Side-Chain Replacements in a Minibinder Against a Brachybacterium Protein

The target was a DUF6457 domain-containing protein from Brachybacterium, and the sequence used may represent a single domain of it.

Target sequence: MPRKDDPVTMATLRSFNAAMSAHLGMPQEVDDEVTEMYLALTGAVASEIVRPAAPFAGLFAGWLVGSGKAESLEDAAVMVAEAMRSVEFERPAEGEGPAENEGPAEGEER

The starting design, a minibinder of 93 residues, had this sequence: DEEEFDDIFELADLLLDKAYRAIRRIKRAARSGEISPEEARRLRRRALLYAILAIMFYLRARRARRSGERPRELGISLEDLRRLAARFEREFA

Co-folded model of the target and the binder:
């Protein structure tokens, strides 16, 4: 589990987000509430999918805002979360063996 | 245990629906001048936060059910979700 409840870590994250959004000239600042929403979103991705998937939630949200499909960073975060409820994809690591691995014949069928 | 999962799904969906309804009410209040644009933005952000938290409970419960784990193993519980929903009601009722 990430160490998101460490006060120094959280203060650093909020300071970084504020500084970066200002530096990039973002029309919407990544303030404490946006930070909280994205921690909730990426934490859900990390626990529901796999840890390496977490940054891609931000990628999808950024695209939604940049393409004009989402009005704000908050809307984008909710849109990505809603998409996670709807999308279906193969989950070979969720207690299923590698029975449907189309790659090399690693480990045969069960 | 199946009952707890179903209760979590149901309450998460209800909270999500209530958050979306609150967002619509906030938009109407802003258009009518009942609240300022700044206050509408603040309230809308709060409602969206409740929406994403509700979805988080849903997703973690779905994961726990799929993997044969208890909701607490993924850091959630029906009791926690009830507290979240009660907080929403106090804030948006």
């Amino acid at each position: 589990m990430p160490r998101k409840d460490d006060p120094v870590t959280m203060a650093t994250l909020r300071s970084f987000n504020a500084a970066m959004s200002a530096h990039l000239g973002m029309p919407q600042e990544v303030d404490d509430e946006v930070t909280e929403m994205y921690l909730a979103l990426t934490g859900a991705v990390a626990s529901e999918i796999v840890r390496p998937a977490a940054p891609f939630a931000g990628l999808f949200a950024g695209w939604l805002v940049g393409s004009g499909k989402a009005e704000s960073l908050e809307d984008a975060a909710v849109m990505v979360a809603e998409a996670m409820r709807s999308v279906e994809f193969e989950r070979p690591a969720e207690g299923e063996g590698p029975a449907e691995n189309e790659g090399p014949a690693e480990g045969e069928e069960r | 245990d199946e009952e707890e999962f179903d209760d979590i799904f149901e309450l998460a969906d209800l909270l999500l629906d209530k958050a979306y309804r609150a967002i619509r009410r906030i938009k109407r209040a802003a258009r009518s001048g009942e609240i300022s644009p700044e206050e509408a933005r603040r309230l809308r952000r709060r409602a969206l936060l409740y929406a994403i938290l509700a979805i988080m409970f849903y997703l973690r419960a779905r994961r726990a059910r799929r993997s044969g784990e208890r909701p607490r193993e993924l850091g959630i519980s029906l009791e926690d979700l009830r507290r979240l929903a009660a907080r929403f009601e106090r804030e948006f009722a």

The site on the target was mostly helical. One stretch, from Glu33 to Glu48, included Met37, Ala40, Leu41 and Ala44. Another, from Glu74 to Arg85, included Ala77, Val78, Ala81 and Met84. Loop residues such as Asp31 and Glu71 lay alongside, and the binder met this surface with its first and second helices.

Every structure and binding outcome described here was predicted by computation, and none was measured. Each mutant was made from the best design so far, called the template, and was compared with it.

1. Met56, in the binder's second helix, lay against Ala44 of the target and was changed to Leu. With this replacement, predicted affinity rose. Leu56 kept the contact with Ala44 and also reached the target's Ala40, although a salt bridge between binder Arg66 and target Glu94 disappeared. Alanines leave shallow hollows on a helix, and the branched, less flexible leucine probably filled this one more snugly. The mutant became the template.

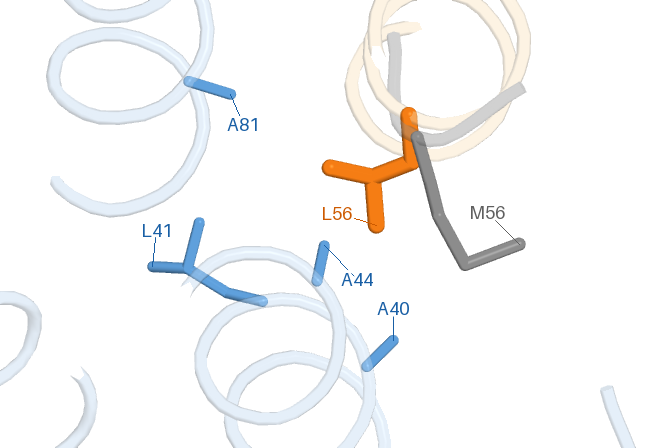
Met56 to Leu is shown with target Ala40, Leu41, Ala44 and Ala81, with the old side chain gray, the new one orange and the target's residues blue. These views use one predicted model apiece and draw its polar contacts as dashes; the text follows the consensus of the predictions, so the two can differ.

2. Tyr20 of the first helix rested on the target's Val78 and formed a hydrogen bond with its Glu82. Binding was modelled for Tyr20 to Lys, and the replacement hurt it. Lys20 made a salt bridge with Glu82 but no longer covered Val78. An exposed ion pair competes with water, and this one apparently could not make up for a ring that supplied both nonpolar surface and a hydrogen bond. The template was kept.

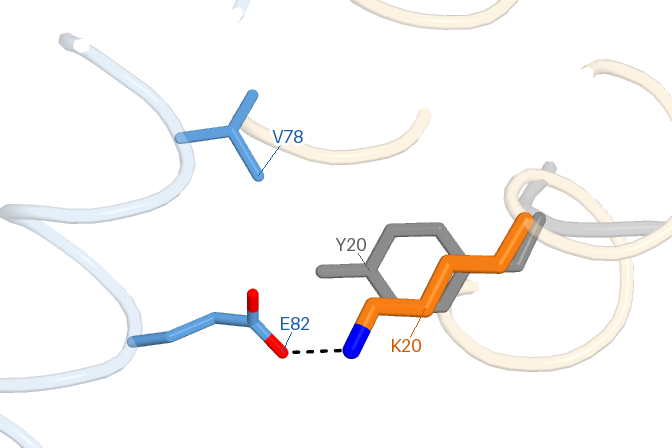
Tyr20 to Lys is shown with target Val78 and Glu82.

3. Leu16 of the first helix only grazed target Glu82 and Arg85. Arg63 of the second helix lay against target Ser47 and Glu48 and donated a hydrogen bond to the Ser47 backbone. Leu16 to Asn with Arg63 to Gln greatly weakened predicted binding. Asn16 formed a hydrogen bond with Glu82, while binder Tyr20 lost its own bond to that residue. Gln63 still touched Glu48 but had left Ser47. Disturbance at either position could have been responsible, and both replacements were discarded.

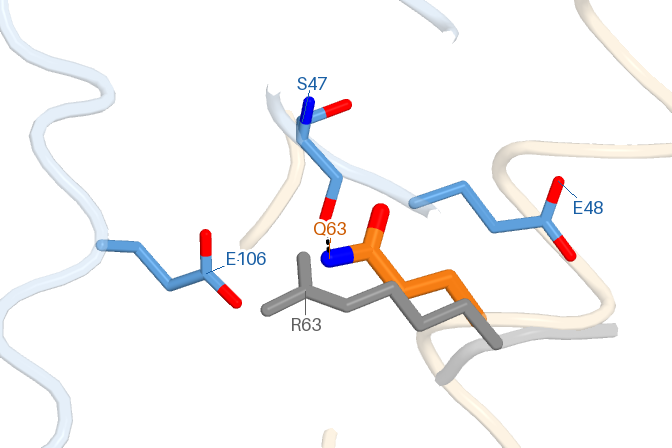
Arg63 to Gln is shown with target Ser47, Glu48 and Glu106.

4. In the second helix, Phe57 touched the target's Met1, and Leu59 sat against its Met84 and Arg85. The mutant combining Phe57 to Trp with Leu59 to Gln was predicted to perform far worse than the template. Trp57 found no lasting partner, whereas Gln59 kept the same neighbours as the leucine. Binder Ala51, Ile52 and Tyr58 lost their contacts with target Val78, Leu41 and Arg85, respectively. A polar amide in a nonpolar spot, or a bulkier ring, may have unseated the helix. Neither replacement was retained.

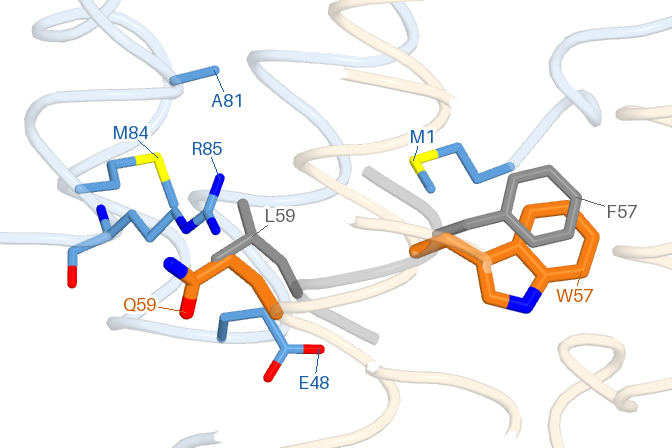
Leu59 to Gln and Phe57 to Trp are shown with target Met1, Glu48, Ala81, Met84 and Arg85.

5. Leu48 of the second helix lay across target Glu74, Asp75 and Val78. In the Leu48 to Tyr mutant, the binder's computed hold on the target was essentially unchanged. Tyr48 preserved those contacts and added a hydrogen bond to target Glu71, but binder Arg44 lost its salt bridge with Asp75. The gain and the loss may have cancelled, and the template stayed as it was.

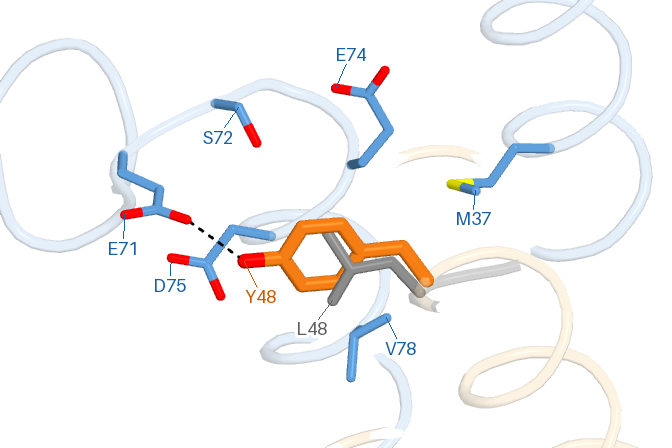
Leu48 to Tyr is shown with target Glu71, Glu74, Asp75 and Val78.

6. Arg45 of the second helix formed salt bridges with target Asp31, Glu33 and Glu74, and also leaned on the two glutamates. When the binder was modified by Arg45 to Tyr, its predicted affinity fell sharply. The mutant could not be placed on the target with confidence, so no new contacts could be assigned. A neutral ring probably could not stand in for a positive group among clustered carboxylates. Arg45 was kept.

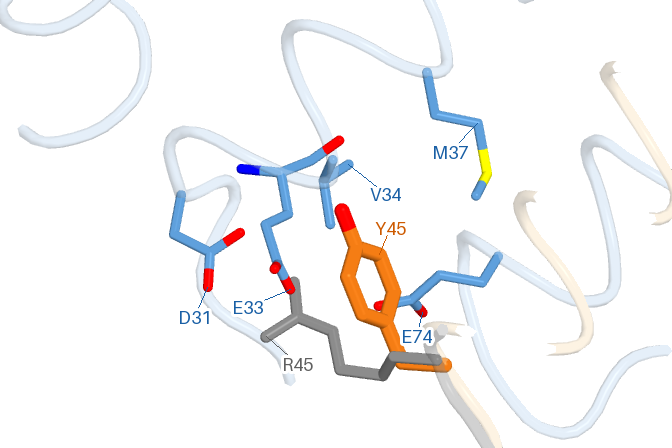
Arg45 to Tyr, laid onto the earlier design's pose, is shown with target Asp31, Glu33 and Glu74.

7. This mutant combined three replacements in the second helix: Arg45 to Asn at the target's acidic cluster, Phe57 to Trp beside its Met1, and Arg63 to Val beside its Ser47 and Glu48. Together they impaired modelled binding. Asn45 made a hydrogen bond with Glu74 but reached neither Asp31 nor Glu33. Trp57 again lacked a steady contact, and Val63 touched only Glu48. Removing two positive charges from an acidic surface was a plausible cause, though the effects could not be separated. The template was unchanged.

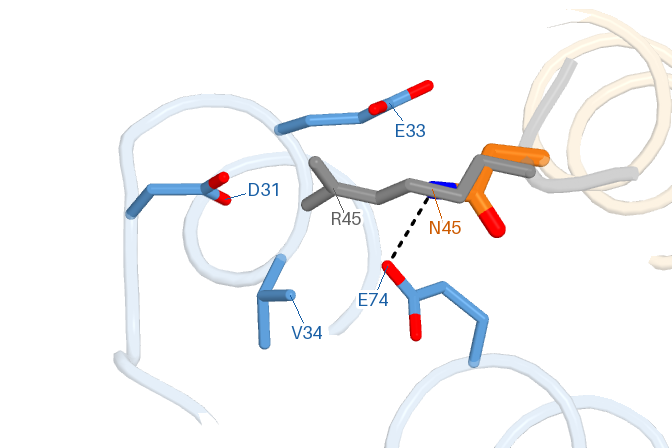
Arg45 to Asn is shown with target Asp31, Glu33, Val34 and Glu74.

8. Lys27 of the first helix made only glancing contact with the target's Glu71. Lys27 to Leu weakened predicted binding. Leu27 had no consistent partner on the target. So marginal a contact explained little by itself, but charges attract over a distance, and the lysine may have benefited from the acidic residues nearby. It remained in the template.

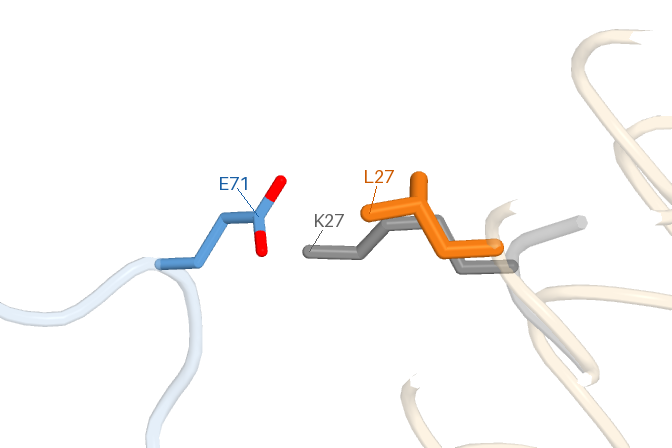
Lys27 to Leu is shown with target Glu71.

9. In the second helix, Arg46 brushed target Glu33, while Arg62 lay against target Arg85 and formed hydrogen bonds with the backbone of Met84 and Arg85. The mutant carrying Arg46 to Glu and Arg62 to Tyr fared far worse than the template in the prediction. No reliable bound arrangement emerged. Glu46 would have put a negative charge near the acidic cluster, and Tyr62 lacked the guanidinium group that suits backbone carbonyls at the end of a helix. Either might have done the damage, and both were dropped.

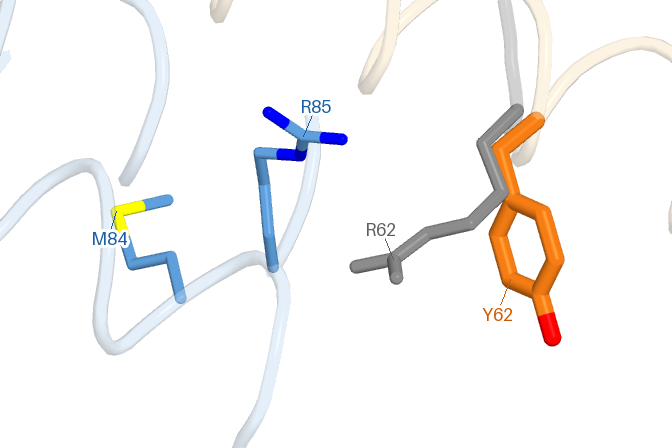
Arg62 to Tyr is shown with target Met84 and Arg85.

10. Ala54 of the second helix had no steady contact with the target. In the Ala54 to Thr mutant, the binder's predicted hold was stronger. Thr54 did not engage the target either, so the contacts offered no explanation, although altered packing within the binder was possible. This mutant became the template.

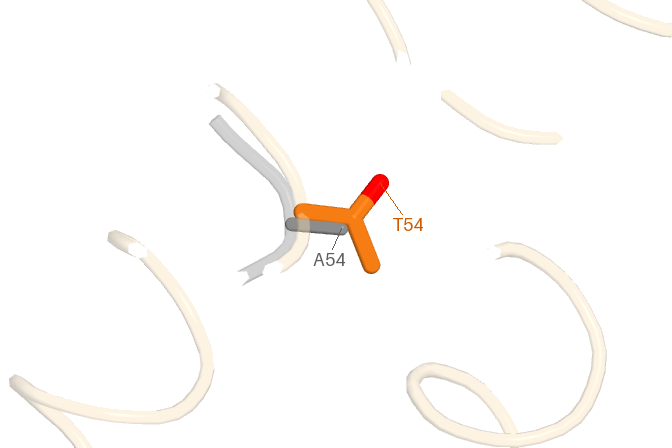
Ala54 to Thr is shown, with no target residue close enough to be drawn.

11. Asp13 of the first helix formed a salt bridge with target Arg85. In the second helix, the binder's Ala40 had no regular target contact, and Arg45 engaged the acidic cluster. With Asp13 to Glu, Ala40 to Gly and Arg45 to Thr, computed affinity fell steeply. Glu13 kept the salt bridge, and Gly40 remained out of contact. Thr45 touched Glu33 and Glu74 and made a hydrogen bond with the latter, but the arginine's salt bridges were gone, which probably accounted for part of the loss. None of the three was adopted.

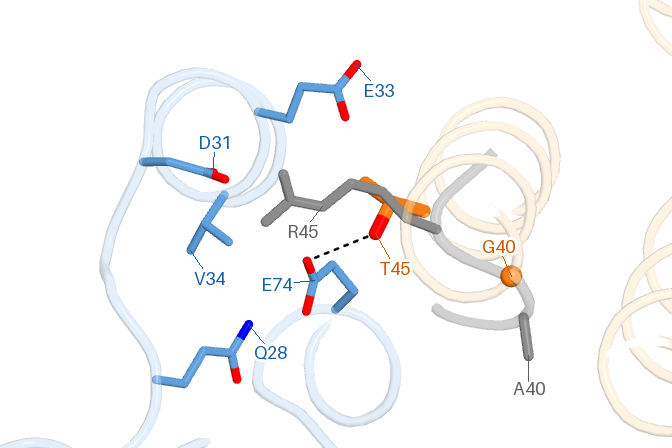
Arg45 to Thr and Ala40 to Gly are shown with target Asp31, Glu33 and Glu74.

12. Asp13 to Glu, opposite target Arg85, and Arg45 to Thr, at the acidic cluster, were next tested with the binder's Ala40 intact. The pair hurt predicted binding, though less severely than the previous combination. Glu13 and Thr45 made the same contacts as in that mutant, again suggesting that a hydrogen bond was a poor substitute for charge at position 45. The comparison also implicated Gly40 in the larger loss, perhaps because glycine destabilizes helices. The template was retained.

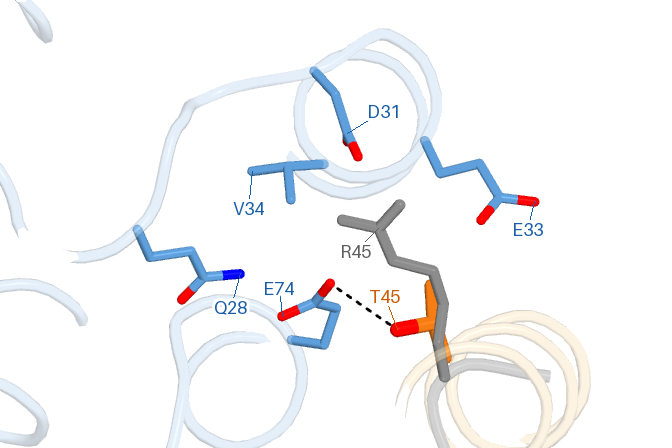
Arg45 to Thr is shown with target Asp31, Glu33 and Glu74.

13. Leu16 of the first helix lay at the fringe of target Glu82 and Arg85, and Ile52 of the second pressed against target Met37 and Ala77. Leu16 to Ile with Ile52 to Ala weakened modelled binding. Ile16 remained as peripheral as the leucine, while Ala52 scarcely reached Met37 and Val78. A methyl group probably left this nonpolar patch underfilled, although a contribution from Ile16 could not be excluded. Both replacements were set aside.

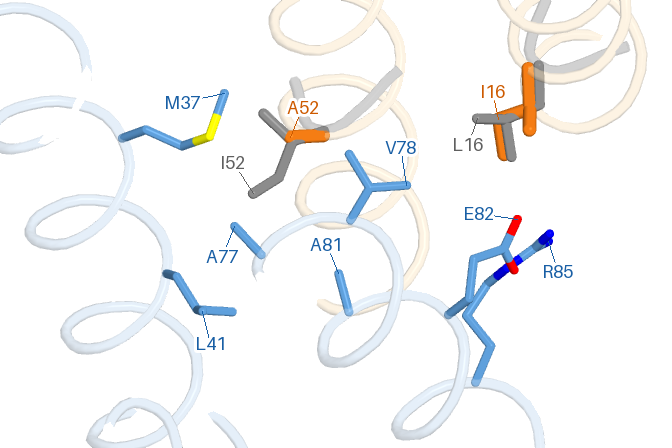
Ile52 to Ala and Leu16 to Ile are shown with target Met37, Ala77, Val78, Glu82 and Arg85.

14. Leu49 and Ile52 of the second helix both rested on target Met37, and Ile52 also met Ala77. The mutant with Leu49 to Thr and Ile52 to Leu was predicted to outperform the template. Thr49 made only faint contact with Met37, and Leu52 lay against Met37 without a steady contact with Ala77. The contacts therefore did not account for the gain. Leucine may have preserved the nonpolar bulk at position 52 in a better-fitting shape, but neither replacement was tested alone. Both entered the template.

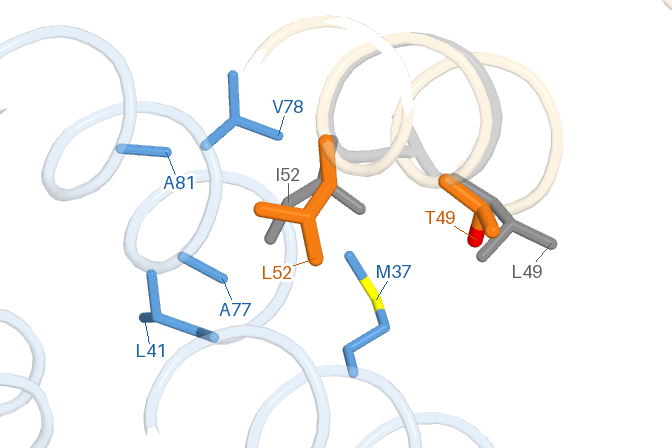
Ile52 to Leu and Leu49 to Thr are shown with target Met37, Leu41, Ala77, Val78 and Ala81.

15. Asp13, the first-helix partner of target Arg85, was now changed on its own. In the Asp13 to Glu mutant, the expected strength of binding was about the same. The longer side chain kept the salt bridge, so either acid seemed to serve. Although the template had since changed, this pointed to Arg45 to Thr as the likelier cause of the loss in mutant 12. Asp13 was kept.

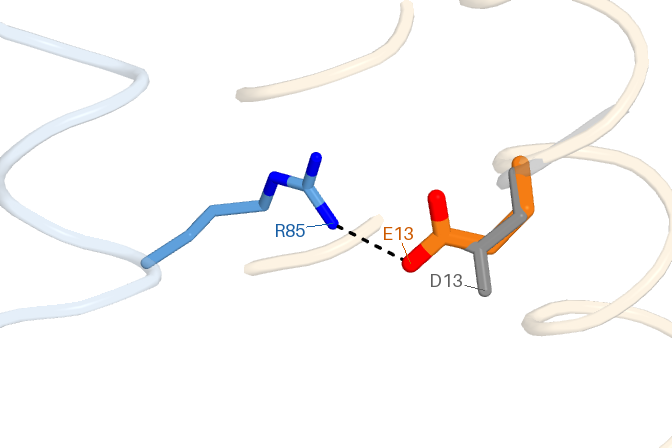
Asp13 to Glu is shown with target Arg85.

16. Asp6, near the start of the first helix, had no persistent contact with the target. When Asp6 was changed to Arg, predicted affinity held steady. Arg6 also found no partner, which suggested that added positive charge did little away from the interface. The template was left alone.

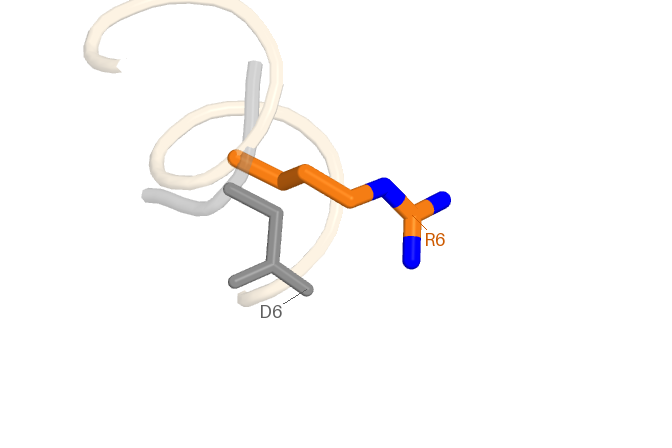
Asp6 to Arg is shown, with no target residue close enough to be drawn.

17. Asp6 of the first helix and Leu53 of the second made no steady target contacts, whereas Tyr58 of the second lay against target Arg85. Binding was computed for Asp6 to Arg, Leu53 to Ile and Tyr58 to Trp together, and the combination helped. Arg6 and Ile53 stayed clear of the target, Trp58 rested on Arg85, and binder Leu59 gained a contact with target Glu48. Since Arg6 alone had made no evident difference, the gain more likely involved the other two. An indole offers arginine a broad, electron-rich face, but an indirect effect of Ile53 was also possible. All three were carried into the template.

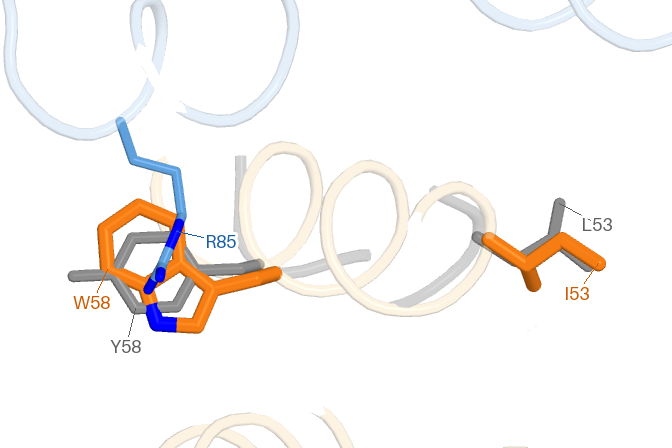
Tyr58 to Trp and Leu53 to Ile are shown with target Arg85.

18. Ile55 of the second helix was seated against target Ala81, Glu82 and Arg85. Ile55 to Glu greatly weakened predicted binding. Glu55 still touched Ala81 and Glu82 and formed a salt bridge with Arg85, and binder Leu52 gained a contact with Val78. However, the new carboxylate lay close to that of Glu82. Repulsion, together with the cost of removing a charge from water, probably outweighed the new pairing. Ile55 was retained.

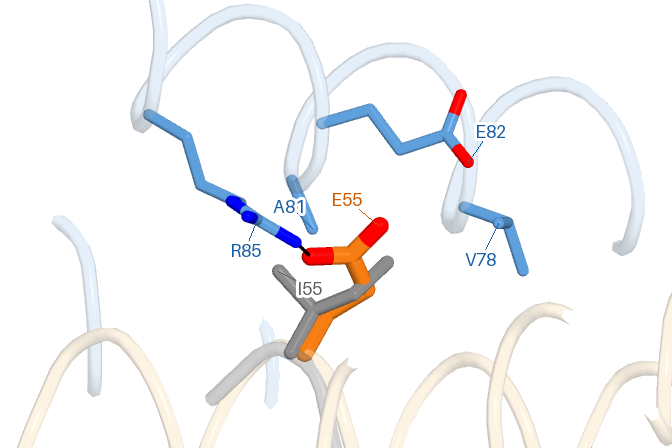
Ile55 to Glu is shown with target Val78, Ala81, Glu82 and Arg85.

The best design overall was mutant 17, which carried Asp6 to Arg, Leu49 to Thr, Ile52 to Leu, Leu53 to Ile, Ala54 to Thr, Met56 to Leu and Tyr58 to Trp. It was predicted to bind far better than the starting design, and its interface was modelled with confidence.

Final sequence: DEEEFRDIFELADLLLDKAYRAIRRIKRAARSGEISPEEARRLRRRALTYALITILFWLRARRARRSGERPRELGISLEDLRRLAARFEREFA

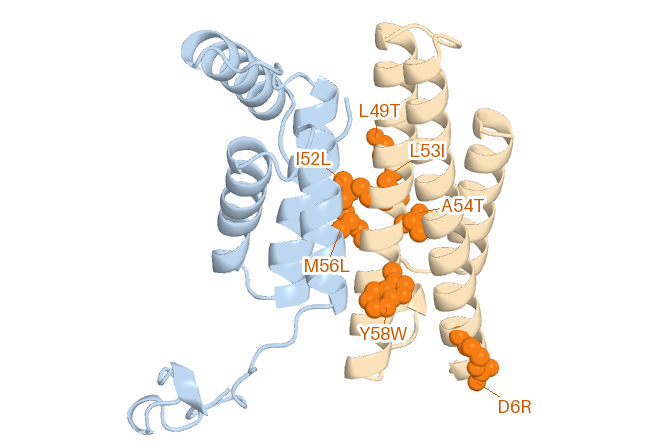
The whole final complex is shown with the target pale blue, the binder pale orange and the side chains that differ from the start as orange spheres.

For this target, the predictions favored a nonpolar strip along the binder's second helix. Leu48 and Ala51 covered target Val78, Leu52 met Met37 and Ala77, Ile55 covered Ala81, Leu56 lay over Ala40, Leu41 and Ala44, and Leu59 met Met84. Aromatic residues suited the margins, with Tyr20 on target Val78 and Glu82, and Trp58 on Arg85.

Around this strip, the predictions favored complementary charge. Every mutant lacking Arg45, which bridged target Asp31, Glu33 and Glu74, was predicted to bind less well. In the final model, binder Lys27 paired with Glu71, Arg44 paired with Glu71 and Asp75, and Arg62 and Arg63 bonded to the target's backbone. Either Asp or Glu served at position 13, opposite Arg85.

The predictions argued against an acid at binder position 55, the loss of positive charge at 27 or 45, and the exchange of the ring at 20 for a lysine. Less certainly, because these replacements came in combination, they also disfavored glycine at 40, alanine at 52, a polar residue at 59 and the removal of arginine at 62 or 63. A new hydrogen bond or salt bridge generally did not improve predicted binding when it came at the expense of existing packing or charge pairing.